Design review of a nanobody against histidinol-phosphatase

Target, histidinol-phosphatase: MKLAIFDLDNTLLGGDSDESWGDFMVELGLRDAETYGQKNQAFYQDYLNGTLDIFAFQRFMLEVVTEHPLEQMLEWRSQFLEQKIKPILLPKAFDLIKSHRQQGHELLIITATNRFITGPIAELLGIEDMLATEPEMLDGQYTGDLTGTPCFAEGKITRLKAWLEERGASLEQENLETWFYSDSRNDTPLLEQVTHPFAVDPDPTLKQTAQARGWKILSLR

Starting nanobody: EVQLVESGGGVVQPGRSLRLSCAASGFFLIFYMMHWVRQAPGKGLEWIGNIFNKENINYNPSLKSLVTISRDDSTNTLYLQMNSLRAEDTAIYYCARSGFFSDHPRYWGKGTLVTVSS

Predicted starting complex, target first:
Amino acid sequence: MKLAIFDLDNTLLGGDSDESWGDFMVELGLRDAETYGQKNQAFYQDYLNGTLDIFAFQRFMLEVVTEHPLEQMLEWRSQFLEQKIKPILLPKAFDLIKSHRQQGHELLIITATNRFITGPIAELLGIEDMLATEPEMLDGQYTGDLTGTPCFAEGKITRLKAWLEERGASLEQENLETWFYSDSRNDTPLLEQVTHPFAVDPDPTLKQTAQARGWKILSLR
Amino acid sequence: EVQLVESGGGVVQPGRSLRLSCAASGFFLIFYMMHWVRQAPGKGLEWIGNIFNKENINYNPSLKSLVTISRDDSTNTLYLQMNSLRAEDTAIYYCARSGFFSDHPRYWGKGTLVTVSS
């Protein structure tokens, strides 16, 4: 098996989809900038300190989706794609994806951002397989909670291993060839486990790591 | 579009004070860590400090007694107060915004020149 794995935000996109979603909700008047901003700052501080409660943060991000009829949320999501996502799509990311597809490689997006936001983005990129943080649905409505393991930090590796196992593969098997593209130092543990690690428009810490370890550094911007 | 526009630079006498402004548009300041950075003629970038909120403001230790960072979320404006200015404080002063959930500057203004001269 040959598998190309892509982080989404700041890797295949010229920005962050969670960021863009939050900004858009405030622009629509669905969230107040001051109160939403203060709550966001608390999670942001926890993230920087290494103490983020990922379940609490994901519930915070999903609250708005539960507060309106799903049809209306889907309409606003469509506007979000047009106004916030399409302008940050990267032509070089499409070229990279096309190159792997033409070589017969399996394509996989792996992202911490929830599937409500990222599902249609993966569709725009032409990638069917995605590991994302999964919002819970009951009776056709989002509950505001999560199902399964959030696709964040250690959870990305857990989710990838389960996805491979369902296909009769493992990360350790000799006939599995993997490419992984990421901008973030948070993905260093997965970058260390793949056959072909790539630092894409990396943060300074990841750039230093990539230089030290001989990982390729590239830009899709 | 993220835009950062610095203003308030100019020529100032040594020992005086000066307040710089950074007008932000295309995003809400309250969501991001904001930075002040300067570059003296012929030198590299020197980080001045950052602000996350009123209770989390950090400074370069060598400048801590000379500068104060603040912001006004209602006008979406970041400020740098500088006191007891010296000739070595002559520089282009930049404001910068972090990436999402990042402490590293990713978006930069064009800068404003401060010249400290007798």

The site was largely helical. At the outset, the binder's CDR1 lay against target Val26, Tyr36 and Gly37, and CDR2 met Gln41, Tyr44 and Gln45. CDR3 reached both the target's acidic patch around Glu19 and its aromatic cluster of Phe43, Tyr44, Tyr47 and Phe57.

Every structure and effect on binding described here came from computation, not experiment. Residues are numbered sequentially along each chain, without an antibody scheme. Each step made one edit to the template, the best design up to that point.

The first step was N53Q in CDR2, and the variant's predicted bond with the target was far weaker than the template's. Asn53 had only grazed target Gln41. Glutamine keeps the amide and adds one methylene, but the variant could not be placed reliably, so contacts did not explain the loss. The edit was dropped.

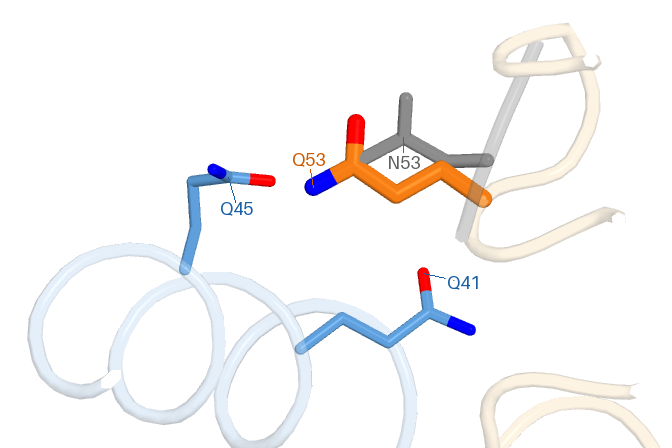
N53Q near target Gln41 and Gln45, with the old side chain in gray, the new one in orange and target residues in blue. Dashes in these pictures mark polar contacts in a single prediction; the description keeps to bonds found in a majority of the models.

Predicted affinity after H104Y in CDR3 was essentially unchanged. His104 had rested on target Pro204, and the larger tyrosine ring reached Asp203 as well. The wider contact brought no evident benefit, and histidine stayed.

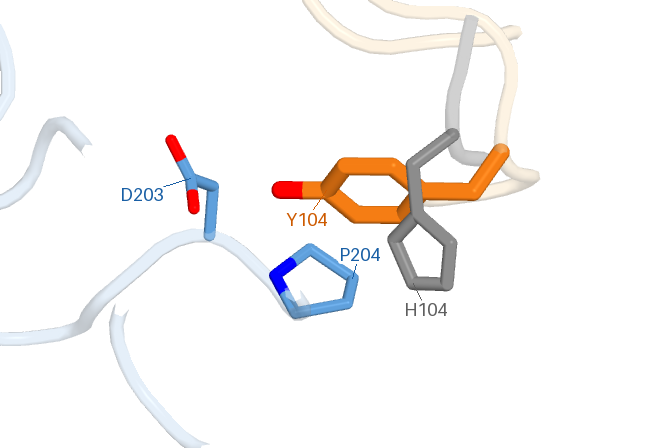
H104Y beside target Asp203 and Pro204.

With M33R in CDR1, the binder was predicted to hold the target far less tightly. Met33 had brushed target Tyr44 and Leu48, and the arginine variant gave no dependable complex. A long, charged side chain probably suited those largely nonpolar neighbours poorly. Methionine was retained.

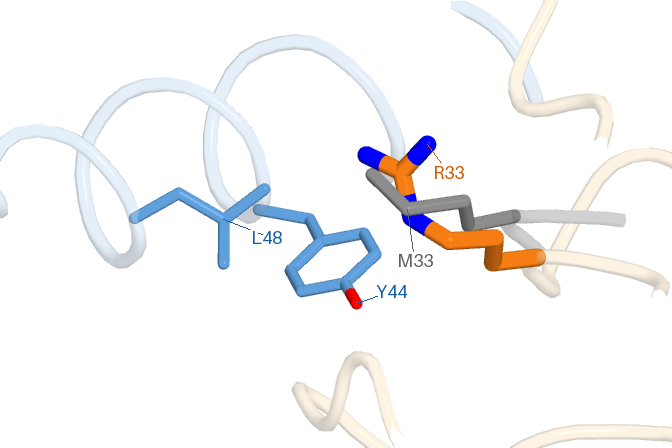
M33R beside target Tyr44 and Leu48.

After F28P in CDR1, the binder was expected to roughly match the template in affinity. Proline kept the contact Phe28 had made with target Val26 and added Asp23, while binder Tyr32 lost its hydrogen bond to target Glu19. The aromatic ring seemed dispensable here, but the edit was not adopted.

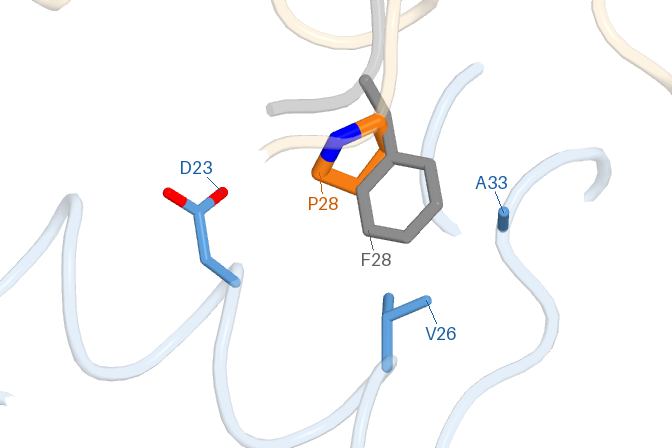
F28P with target Asp23, Val26 and Ala33.

In the F101W variant, the modelled bond with the target was much weaker. Phe101 in CDR3 had nestled among target Phe43, Tyr44, Tyr47 and Phe57, whereas tryptophan left the binder's position uncertain. The cluster may have lacked room for a fused double ring, and the template stood.

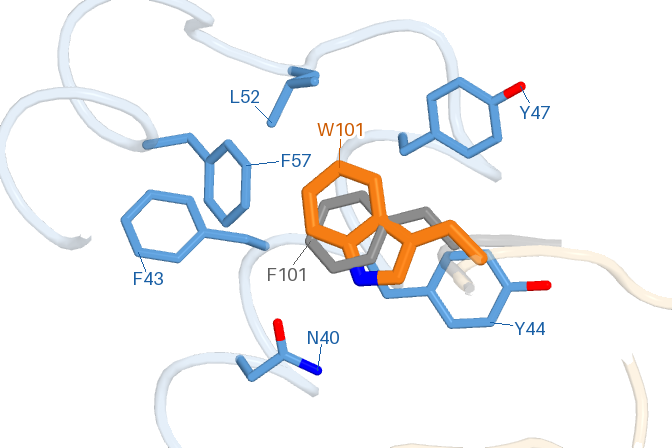
F101W among target Phe43, Tyr44, Tyr47 and Phe57.

Computed affinity after K54D in CDR2 improved, and this variant became the template. Neither lysine nor aspartate touched the target consistently, although binder Phe101 gained a contact with target Asn40. The charge reversal may have shifted the loop or its electrostatics, but the contacts offered no direct explanation.

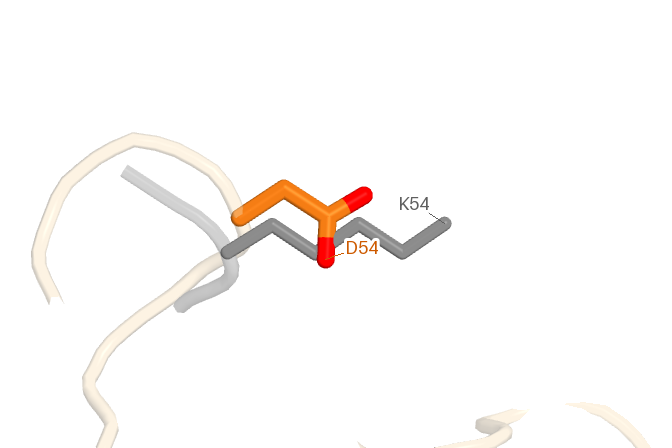
K54D, with no target residue near enough to draw.

With Y32R in CDR1, the binder appeared in the model to bind far less tightly. Tyr32 had lain against target Glu19 and hydrogen-bonded to it. Arginine could in principle pair with that acid, yet no trustworthy arrangement emerged, suggesting that the ring's shape mattered more than a complementary charge. Tyrosine stayed.

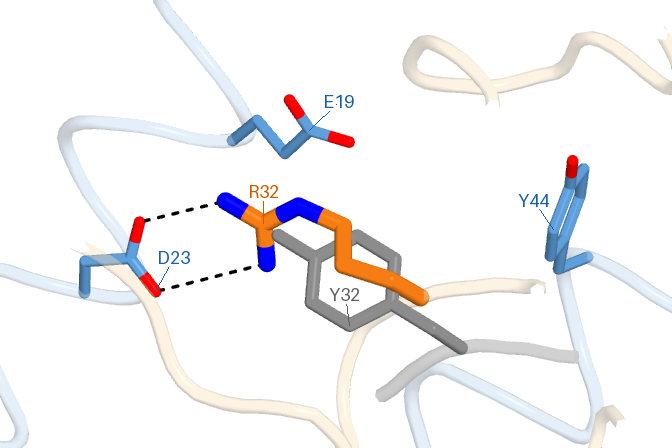
Y32R with target Glu19, Asp23 and Tyr44.

After F31L in CDR1, the binder showed a predicted gain in affinity, and the edit was carried forward. Phe31 had covered target Val26, Tyr36, Gly37 and Asn40. Leucine touched Asp23 and Tyr36, and its backbone hydrogen-bonded to Asn40. Nearby, binder Phe28 gained contacts with target Asp23 and Glu27, including a backbone hydrogen bond to Asp23. The smaller side chain probably let the loop reseat, at the cost of binder Ile30's contact with Gly37 and binder Tyr32's hydrogen bond to Glu19.

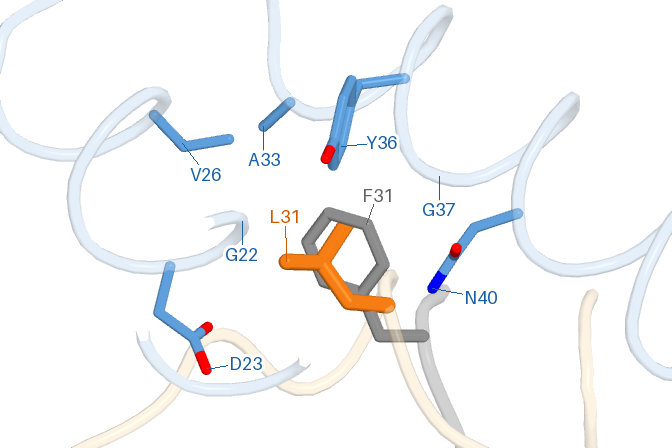
F31L among target Asp23, Val26, Tyr36, Gly37 and Asn40.

In the D103E variant, the computed bond with the target was about as strong as the template's. Asp103 in CDR3 by now formed a salt bridge with target Arg185, and glutamate preserved it, although binder His104 lost touch with target Asp203. Either acid seemed to serve, and aspartate remained.

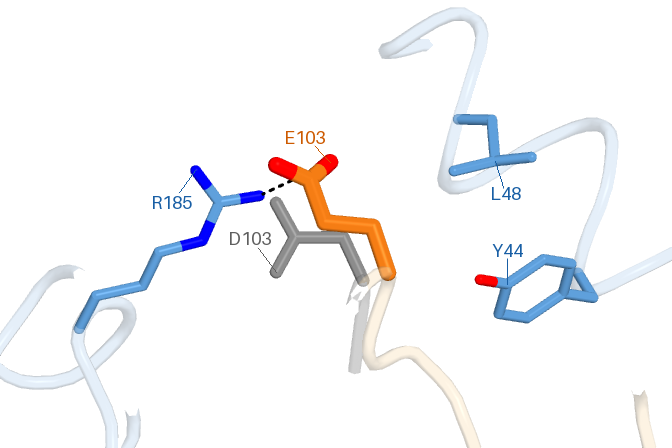
D103E with target Tyr44, Leu48 and Arg185.

Predicted affinity after D103G was reduced. Glycine made a backbone hydrogen bond to target Tyr44 but gave up the Arg185 salt bridge, and CDR1 lost its backbone hydrogen bonds to target Asp23 and Asn40. Together with the glutamate result, this suggested that the negative charge was useful. The edit was discarded.

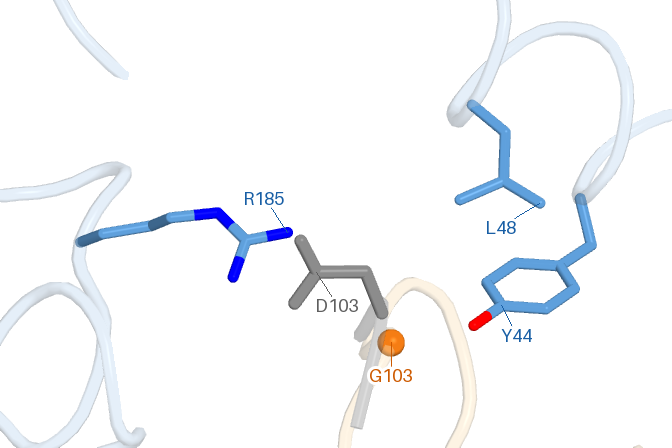
D103G with target Tyr44, Leu48 and Arg185.

With I30H in CDR1, the binder was expected to bind much less tightly. Ile30 had leaned on target Ala33 and Glu34, with its backbone hydrogen-bonded to Gln41. The variant had no reliable placement, perhaps because a polar ring could not reproduce that aliphatic packing. Isoleucine was kept.

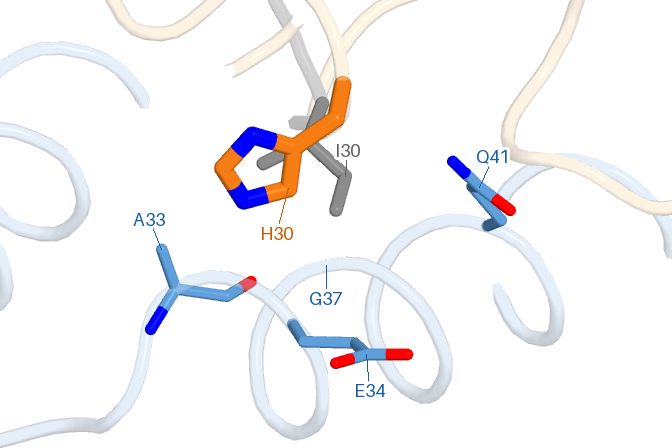
I30H laid onto the earlier design's pose, with target Ala33, Glu34, Gly37 and Gln41.

After S102M in CDR3, the binder showed a computed loss in affinity. Both residues made the same backbone hydrogen bond to target Tyr44, but binder Phe28 lost its hold on target Asp23. Methionine's bulk may have nudged the binder aside, though the local contacts did not show why. Serine stayed.

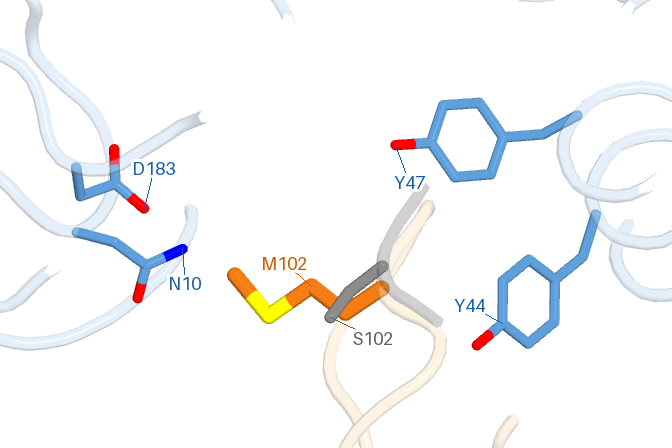
S102M with target Asn10, Tyr44, Tyr47 and Asp183.

In the Y107F variant, the predicted bond with the target was weaker. Tyr107 in CDR3 had skimmed target Asn10, Gly14, Gly15, Asp16 and Glu19, whereas phenylalanine made no lasting contact. Binder Leu31 gained target Val26, while binder Phe28 lost Asp23. The hydroxyl probably suited this polar edge of the site, and tyrosine was retained.

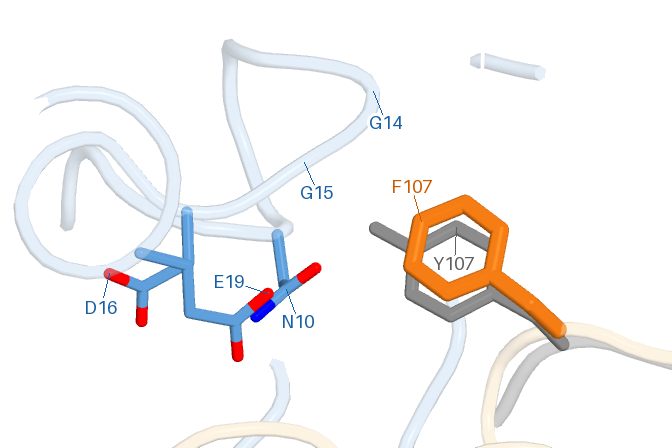
Y107F near target Asn10, Gly14, Gly15, Asp16 and Glu19.

Modelled affinity after N53Q, now made on the template carrying K54D and F31L, improved. Here Asn53 had hydrogen-bonded to target Gln41. The longer glutamine lay along Gly37, Gln38 and Gln41 and reached the backbone of Glu34 with a hydrogen bond, apparently outweighing the loss of backbone hydrogen bonds from binder Ile30 and Phe52 to Gln41. The edit joined the template. Since it had fared very badly on the starting design, its value seemed to depend on one or both intervening edits.

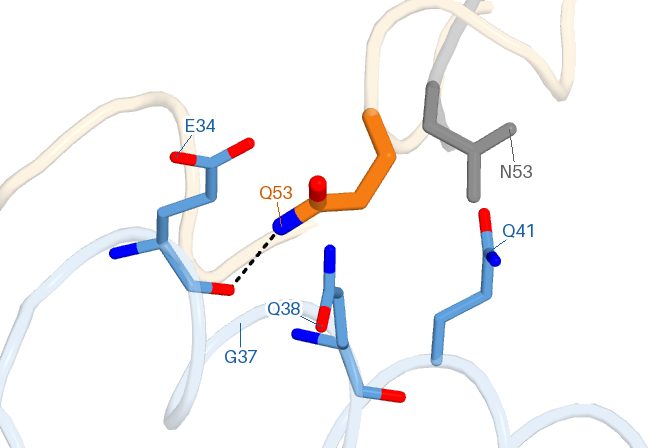
N53Q with target Glu34, Gly37, Gln38 and Gln41.

With F52N in CDR2, the binder was predicted to bind less tightly. Phe52 had spanned target Asn40, Gln41 and Tyr44, but asparagine reached only Gln41, and CDR1 lost its backbone hydrogen bonds to target Asp23 and Asn40. A small amide probably could not replace the ring's broad surface, so the template stood.

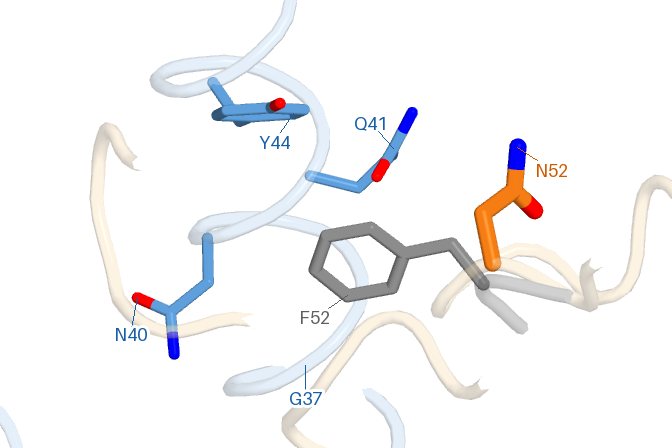
F52N with target Gly37, Asn40, Gln41 and Tyr44.

After F101P in CDR3, the binder showed a large predicted loss in affinity. Phe101 had contacted target Phe43, Tyr47, Leu52 and Phe57, with a backbone hydrogen bond to Tyr47; proline touched only Asp16. Binder Phe100 picked up target Tyr44, Tyr47 and Leu52, while binder Phe28 and Tyr32 lost hydrogen bonds to Asp23 and Glu19, respectively. Proline likely reshaped the loop as well as removing the aromatic ring, and it was rejected.

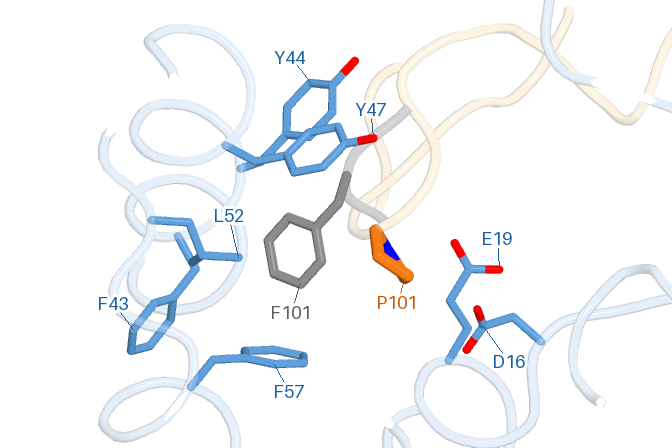
F101P with target Asp16, Phe43, Tyr44, Tyr47, Leu52 and Phe57.

In the L31I variant, the modelled bond with the target was about as strong as the template's, and leucine stayed. Isoleucine kept target Tyr36, exchanged Asp23 and Ala33 for Val26, and lacked the hydrogen bond to Asn40. Binder Phe100 gained target Tyr36, while binder Phe101 lost its hydrogen bond to Tyr47. Binder Phe28 also let go of Asp23, so that loss alone was a doubtful explanation for the earlier setbacks.

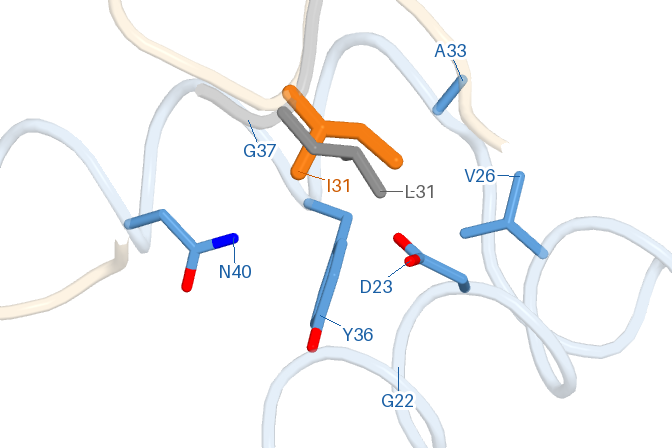
L31I among target Asp23, Val26, Ala33, Tyr36 and Asn40.

The best design carried F31L, N53Q and K54D. Its interface was modelled with confidence, and its predicted binding was far better than the starting nanobody's.

Final nanobody: EVQLVESGGGVVQPGRSLRLSCAASGFFLILYMMHWVRQAPGKGLEWIGNIFQDENINYNPSLKSLVTISRDDSTNTLYLQMNSLRAEDTAIYYCARSGFFSDHPRYWGKGTLVTVSS

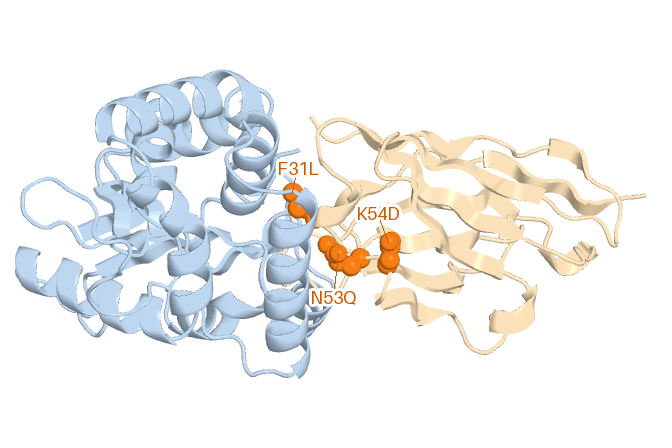
The final complex, with the target in pale blue, the binder in pale orange and the side chains from F31L, N53Q and K54D as orange spheres.

Overall, the predictions favored a binder with Phe101 in the target's aromatic cluster, Phe52 across target Asn40, Gln41 and Tyr44, and an acid at binder position 103 facing Arg185. In CDR1 they favored Ile30, leucine or isoleucine at 31, Tyr32 and Met33. In CDR2 they favored Asp54, and Gln53 only once Leu31 and Asp54 were present. Binder Arg97 and Phe100 engaged target Glu19 but were never varied, while positions 28 and 104 each tolerated a substitution. The predictions argued against arginine at binder position 32 or 33, histidine at 30, asparagine at 52, tryptophan or proline at 101, methionine at 102, glycine at 103, and removing the hydroxyl of Tyr107.